Designing a helical minibinder for a tick phosphatidylethanolamine-binding protein

This site on the phosphatidylethanolamine-binding protein of Rhipicephalinae ticks poses a problem of mixed chemistry. Much of it consists of loops, where hydrophobic side chains and exposed backbone lie close to both acidic and basic residues. A binder must cover the greasy surface while accommodating charges of either sign. All structures and binding effects described here are computed, and none has been measured.

The target sequence is: MMLAKPSTLLLLLVVATTWQPSIQETAKEGSSVGGSGSKTKVEPMSEGTTLPDLFLWKDSGIVTDLGMDDAPHALLDVQYGNLLISELNQTYTPAQTANAPTVKLRGYLRCGPPFSLLMVDPDAPNRQQPTKRSWLHWMVLNANSDKKFHEGDEAMSYKGPNPPRGSGPHRYVLLVYCQDGQMLNKADVVPSERPSYNLSTFGRKLKTELAVAGAFFYAENK

The starting binder, 86 residues in four helices, is: DKILEMIIPILRERMGYDDKEIEEFLEFVEENPDEANELIGKIGMYAKLYKETGDPEHLEEALQALWELVYLFQVWRREKKKREEQ

Computed backbone of the complex, before any changes:
């Protein structure tokens, strides 16, 4: 049971940020097609005012399984073609996520560029016995904009989700780090291979050492 | 204070902080009073302005200050963990 709502002022802050994506369909425009976007738009607030839902991050097990100190406080809009993966933890197919997405940070940052973007699967070859945790799917360094990661240095090329058939859903996690004026040499950070990548060693190369923005989704090959 | 009492339920109910994390947040505020209280003050000021005017710009300013406060707490918590590992 949720606690009683706070004072009027706090209620306004909570209301502006509480429409959980799980209760709002992000419609392609206000069509009343069942289960997809029965309203005109997700929240009238600017996307920069949406708080992260740390319950989703905690319930996912990602923070623990990746050895992160905290869930990221900002959000990512992850776009695969016409498919937007923002604030949702839905399950997708390899075909839907085969090509590199457009990634845009949403929220407010106290730190600044350059930015790094990493994508990992902690559930390789499956979540029950993840002997290859974590599998590095993408690493972009030195991006000058949190809206244009394609302009960064691709240290590990995008390789789309392709979990073994029958292994169940895998978590795919995208994380952004602030480099805060620090240029990274890919020879110092890129691993020789994708399996068993230790995400915490990447953060330790940076001043803040924290992922500041993130998104995750599930993909399954049935 | 009163503004801090408003922030704690957001951390707990929206951001999922448990009692231990709330205690750590309060420790962070106590150890970093200049930076934390500046942001806490901004949250309170802009939340009040939003309540009085309905102008969404004030809500955005309050949320920005809250995001920055949470970021500083996360940085402080990371630094504390590093010291304990040494």
């Amino acid at each position: 049971m949720m606690l009683a709502k706070p004072s009027t002022l706090l209620l306004l802050l909570v209301v502006a940020t509480t429409w959980q994506p799980s209760i709002q369909e992000t419609a392609k425009e206000g069509s009343s097609v069942g289960g997809s976007g029965s309203k005109t738009k997700v929240e009238p607030m600017s996307e920069g005012t949406t708080l992260p839902d740390l319950f989703l991050w905690k319930d996912s097990g990602i923070v623990t399984d990746l050895g992160m100190d905290d869930a990221p406080h900002a959000l990512l809009d992850v776009q695969y073609g016409n498919l937007l993966i923002s604030e949702l933890n839905q399950t997708y197919t390899p075909a839907q996520t085969a090509n590199a997405p457009t990634v845009k940070l949403r929220g407010y940052l106290r730190c600044g560029p350059p930015f790094s973007l990493l994508m990992v699967d902690p559930d390789a070859p499956n979540r029950q016995q993840p002997t290859k945790r974590s599998w590095l799917h993408w690493m972009v360094l030195n991006a000058n904009s949190d809206k244009k990661f394609h302009e960064g240095d691709e240290a590990m090329s995008y390789k789309g989700p392709n979990p073994p058939r029958g292994s169940g859903p895998h978590r795919y996690v995208l994380l952004v780090y602030c480099q805060d004026g620090q240029m990274l040499n890919k020879a110092d950070v890129v691993p020789s291979e994708r399996p068993s990548y230790n995400l915490s060693t990447f953060g330790r190369k940076l001043k803040t050492e924290l992922a500041v923005a993130g998104a995750f989704f599930y993909a399954e090959n049935k | 204070d009163k503004i801090l009492e408003m922030i704690i339920p957001i951390l707990r109910e929206r951001m999922g902080y448990d009692d231990k994390e709330i205690e750590e947040f309060l420790e962070f505020v106590e150890e970093n009073p200049d930076e934390a209280n500046e942001l806490i003050g901004k949250i309170g000021m802009y939340a009040k302005l939003y309540k009085e005017t309905g102008d969404p710009e004030h809500l955005e300013e309050a949320l920005q200050a809250l995001w920055e406060l949470v970021y500083l707490f996360q940085v402080w918590r990371r630094e504390k963990k590093k010291r304990e590992e040494q």

Each variant is compared with the parent sequence, meaning the best design up to that point.

The first variant combines R14K and Y71E. In binder helix 1, R14 forms a salt bridge with target D53 and a hydrogen bond to the backbone of target P52. In helix 4, Y71 rests against target H73, R110, C111 and V212. The variant is expected to be a much weaker binder, with no reliable placement on the target. Replacing a broad ring with a small acid plausibly costs packing, though the lysine may contribute too.

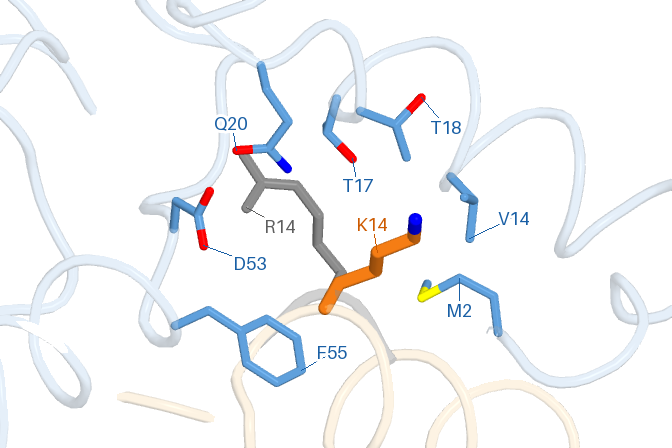
R14K near target D53 and F55, overlaid on the parent's pose, with the old side chain gray, the new one orange and target residues blue. Dashes in these pictures mark polar contacts in a single prediction; the text goes by what most predictions agree on, which may be fewer bonds.

I7L and R77M come next. Binder I7, in helix 1, has no consistent target contact, while R77, in helix 4, pairs with target D70. The prediction is a far weaker binder, and the complex cannot be modelled with confidence. Methionine cannot replace the salt bridge, which makes it the likelier cause.

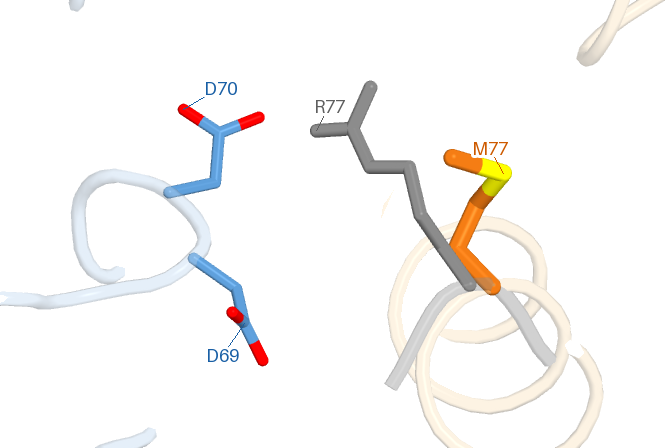
R77M beside target D69 and D70.

Another variant pairs R77H with L72N, changing both the partner of target D70 and a helix 4 leucine that lies against target R110. It is expected to bind much more weakly and finds no dependable pose. Histidine is shorter than arginine and mostly neutral, and asparagine offers less nonpolar surface than leucine, so either could be responsible.

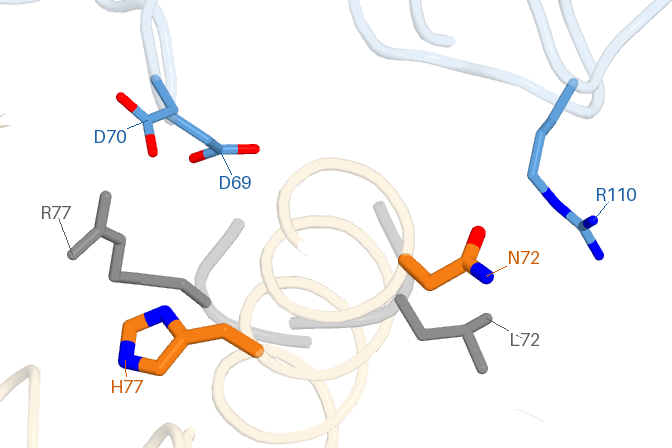
R77H and L72N with target D69, D70 and R110.

Y71V with R77I puts branched hydrophobic residues in place of the binder ring at target H73 and the arginine at target D70. A much weaker binder is expected, with no well-defined complex. Valine probably covers too little surface, and isoleucine leaves the acid without its partner.

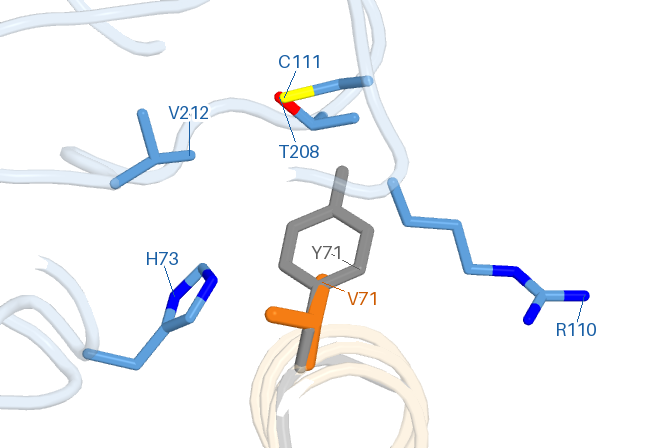
Y71V near target H73, R110, C111 and V212, overlaid on the parent's pose.

In the variant with K48I and E68Y, the swaps fall on a helix 3 lysine that only grazes target L9 and a helix 4 glutamate that forms a salt bridge with target R110. Predicted binding is far weaker, and the placement becomes uncertain. Losing the acid opposite that arginine is the more obvious explanation.

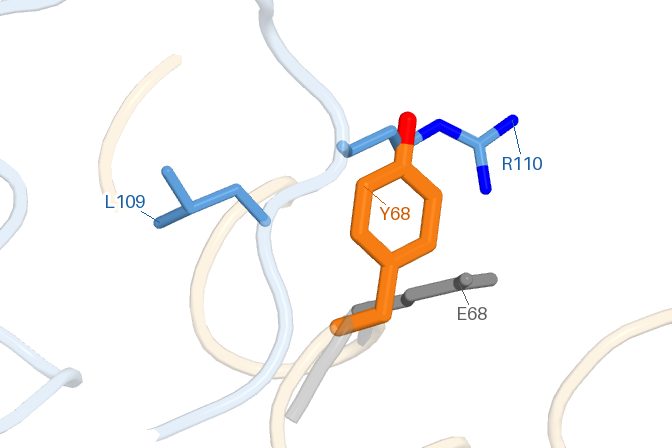
E68Y near target L109 and R110, overlaid on the parent's pose.

W67L and R78D both alter helix 4. Binder W67 contacts target L51, P52, H73 and Y108 and hydrogen-bonds to the H73 backbone. Binder R78 forms salt bridges with target D69 and E209 and touches L210, with target R204 nearby. This variant is expected to be a much weaker binder and has no trustworthy pose. Aspartate would face two acids, a likely source of repulsion, while leucine gives up the indole's hydrogen bond.

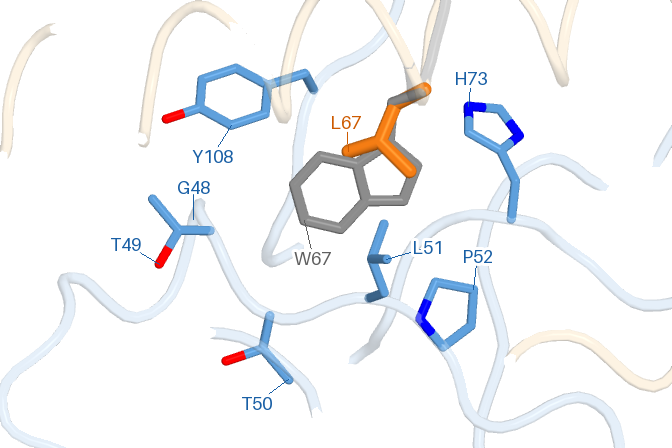
W67L near target L51, P52, H73 and Y108, overlaid on the parent's pose.

G44I changes a helix 3 glycine with no regular target contact, and L66F changes a helix 4 leucine that sits against target L51. The result is expected to be a stronger binder and becomes the parent sequence. The binder shifts position, with F66 still on target L51 and I44 still making no regular contact. The ring may cover the leucine better, or replacing glycine may steady helix 3.

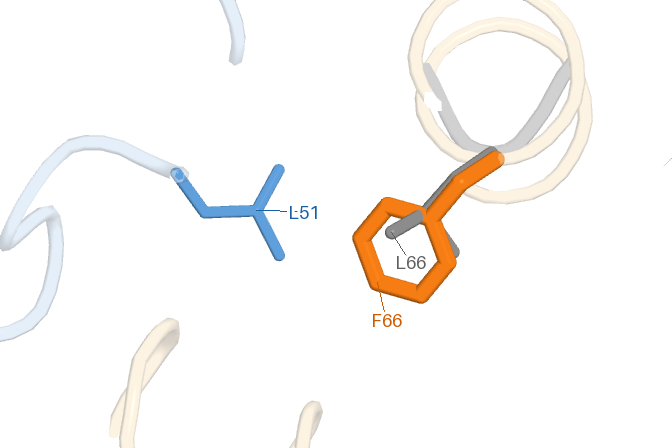
L66F beside target L51, with the old binder overlaid on the new pose.

E68R and V70L follow in helix 4, where E68 pairs with target R110 and V70 brushes target H73. A far weaker binder is predicted, and no convincing pose emerges. Arginine facing arginine probably turns attraction into repulsion, although the larger leucine could also interfere.

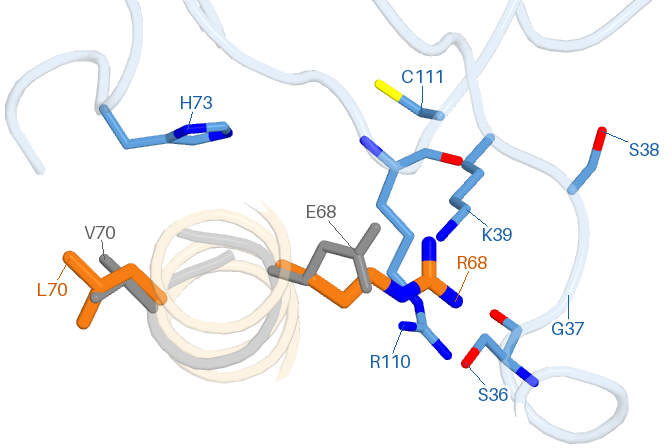
E68R and V70L near target H73, R110 and C111, overlaid on the parent's pose.

M15Y and Q64K change the helix 1 residue touching target L54 and the helix 4 residue touching target Y108. Together they give what is expected to be a stronger binder, and both are carried forward. Each new side chain keeps the same partner. Tyrosine may offer the leucine a broader surface, and lysine can lie along an aromatic ring, but the contacts do not show which matters.

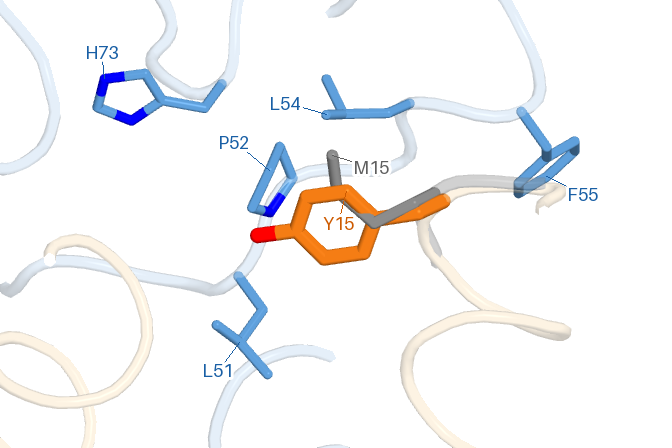
M15Y among target L51, P52, L54 and F55.

I44A is tried with R78I. Binder I44 has no lasting target contact, whereas R78 bridges target D69 and E209 and touches L210. The variant is expected to be a weaker binder. I78 rests against target D69 and L210, and binder Q74 gains a hydrogen bond to target D70. Those contacts apparently fail to repay two lost salt bridges, though alanine may also affect the binder's fold.

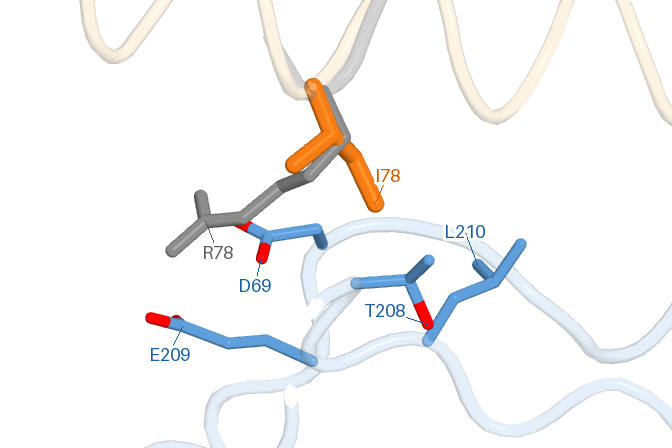
R78I near target D69, E209 and L210, with the old binder overlaid on the new pose.

P9V in helix 1 and I43V in helix 3 replace residues that make no steady contact with the target in this parent. Expected binding is about the same, so the parent sequence stays. The pose moves, but neither valine finds a regular partner, which fits the lack of effect.

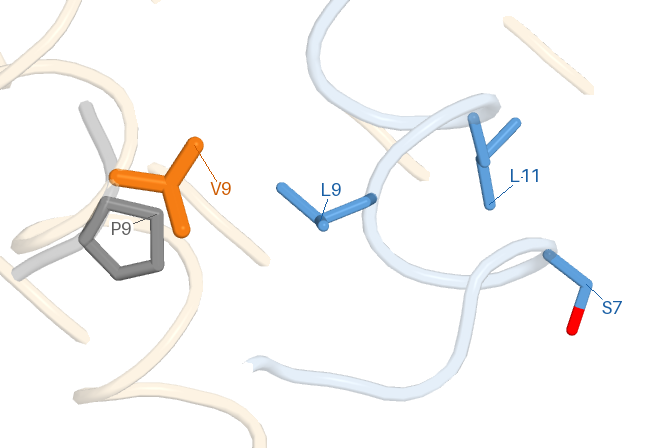
P9V near target S7, L9 and L11.

I10S and E35Q alter a helix 1 isoleucine lying on target L10 and L51 and a helix 3 glutamate now paired with target R110. The expectation is a weaker binder. In a shifted pose, S10 only skims target A16 and Q35 hardly reaches R110. Binder L63 picks up target W19, but F66 leaves target L51. Lost hydrophobic cover and the lost salt bridge could both contribute.

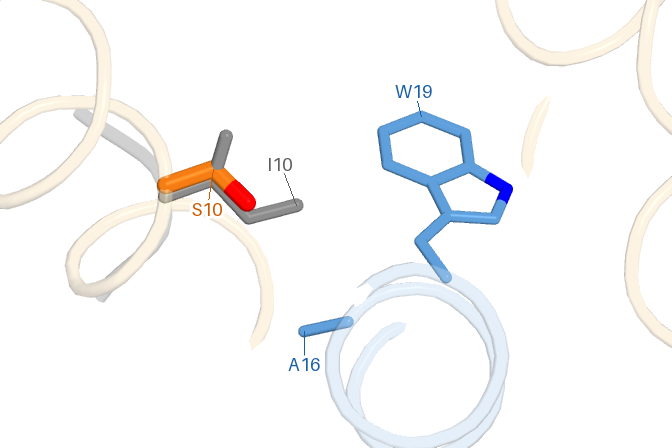
I10S near target A16 and W19, with the old binder overlaid on the new pose.

R14K returns, this time with V75K. Binder R14 now hydrogen-bonds to the backbone of target L51 and pairs with D53, while V75, in helix 4, lightly touches target L210. This is expected to be a weaker binder. The pose shifts, and K14 keeps the salt bridge and the main-chain bonds to target L54 and F55 but loses the bond to L51. K75 still makes only slight contact. Arginine's extra hydrogen-bond donors may matter beyond its charge.

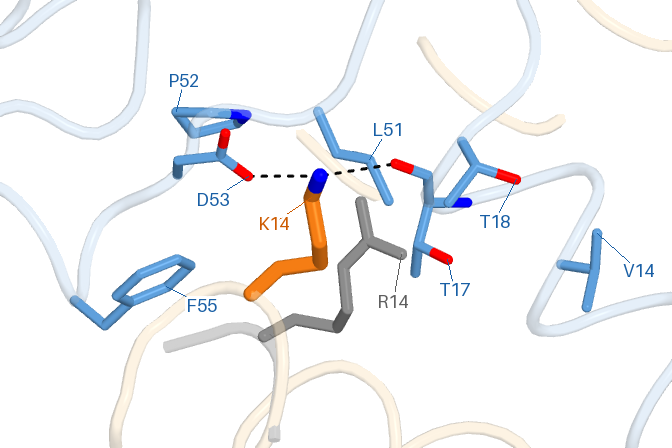
R14K among target T17, L51, P52, D53 and F55.

E13R and Y71I replace a helix 1 glutamate at the edge of target F55 and the tyrosine covering target H73, R110, C111, T208 and V212. A much weaker binder is expected. The binder moves, R13 remains peripheral, and I71 reaches only target H73 and R110. That shrunken footprint suggests that position 71 needs the ring's size, consistent with the glutamate and valine variants.

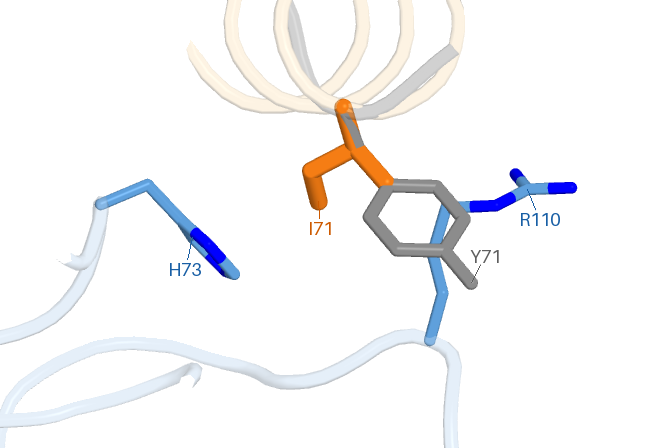
Y71I beside target H73 and R110, with the old binder overlaid on the new pose.

E68Q is combined with R78M. In this parent, E68 makes only marginal contact with target R110, while R78 holds target D69 and E209. The variant is expected to bind more weakly. Q68 hydrogen-bonds to target R110, and M78 lies against target E209 and L210 without any salt bridge. As with isoleucine at 78, packing seems a poor substitute for charge, though neutralizing 68 may add to the loss.

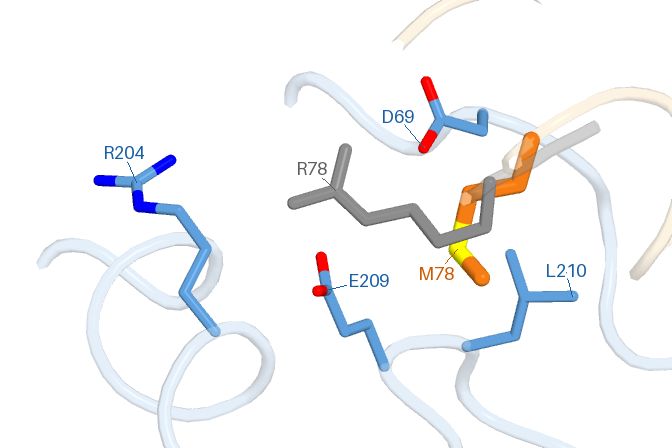
R78M with target D69, R204, E209 and L210.

W67L is revisited alongside L59A in helix 4. Binder L59 has no steady partner here, and W67 contacts target P52, H73, G107 and Y108 and bonds to the H73 backbone. The variant is expected to be about as strong a binder as the parent sequence, which is retained. In a shifted pose, L67 keeps all four neighbors without the hydrogen bond, and A59 has no steady partner either. Tryptophan thus seems dispensable, which points to R78D as the trouble in the earlier pairing, although the parent was different.

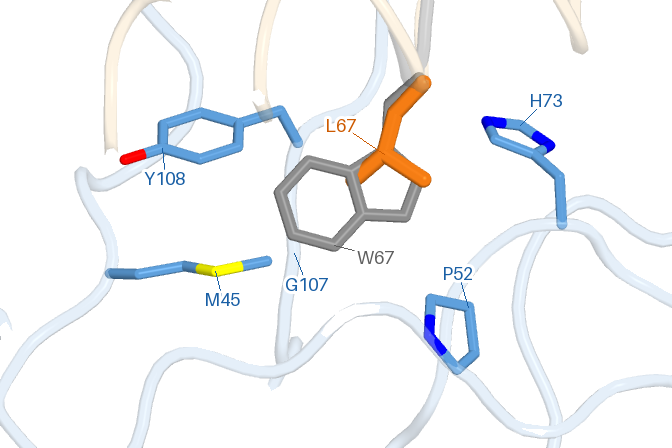
W67L near target P52, H73, G107 and Y108, with the old binder overlaid on the new pose.

W67Y and E68D change that same tryptophan and the adjacent glutamate that grazes target R110. The pair is expected to make a stronger binder, and both swaps are kept. As the pose adjusts, Y67 retains the four neighbors, adds target L51 and A74, and hydrogen-bonds to the backbone of target T50 instead of H73. D68 forms a salt bridge with target R110. Both the broader packing and the restored charge pair may help.

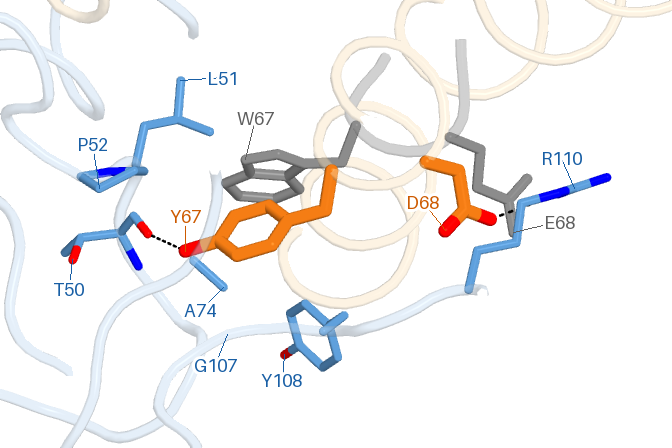
W67Y and D68, from the E68D swap, among target T50, L51, P52, A74, Y108 and R110.

This last variant is the best overall, carrying M15Y, G44I, Q64K, L66F, W67Y and E68D. It is expected to be a much stronger binder than the starting design, and its interface is modelled with confidence.

The final sequence is: DKILEMIIPILRERYGYDDKEIEEFLEFVEENPDEANELIGKIIMYAKLYKETGDPEHLEEALKAFYDLVYLFQVWRREKKKREEQ

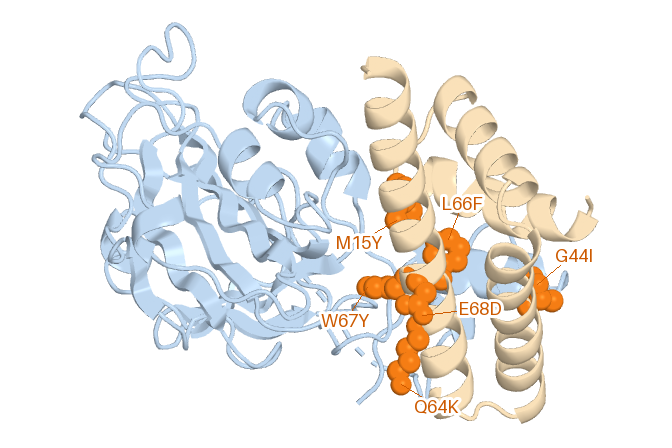
The final complex, with the target pale blue, the binder pale orange and side chains that differ from the start as orange spheres.

The predictions favor an interface carried mainly by binder helix 4 and supported by helix 1, although every swap was tested in a pair, so individual preferences are inferred. They favor tyrosine at binder 71 to span target H73, R110, C111, T208 and V212. Position 67 needs a side chain that covers target P52, H73 and Y108, with leucine tolerated and tyrosine in the best design. That design also surrounds target L51 with binder I10, L63 and F66, and sets Y15 on target L54 and K64 on target Y108.

Around this packing, the predictions favor matched charges: arginines at binder 77 and 78 for target D69, D70 and E209, arginine at 14 for target D53 and the nearby backbone, and acids at 35 and 68 for target R110. They argue against shrinking Y71, making position 10 small and polar, and neutralizing or reversing those charges.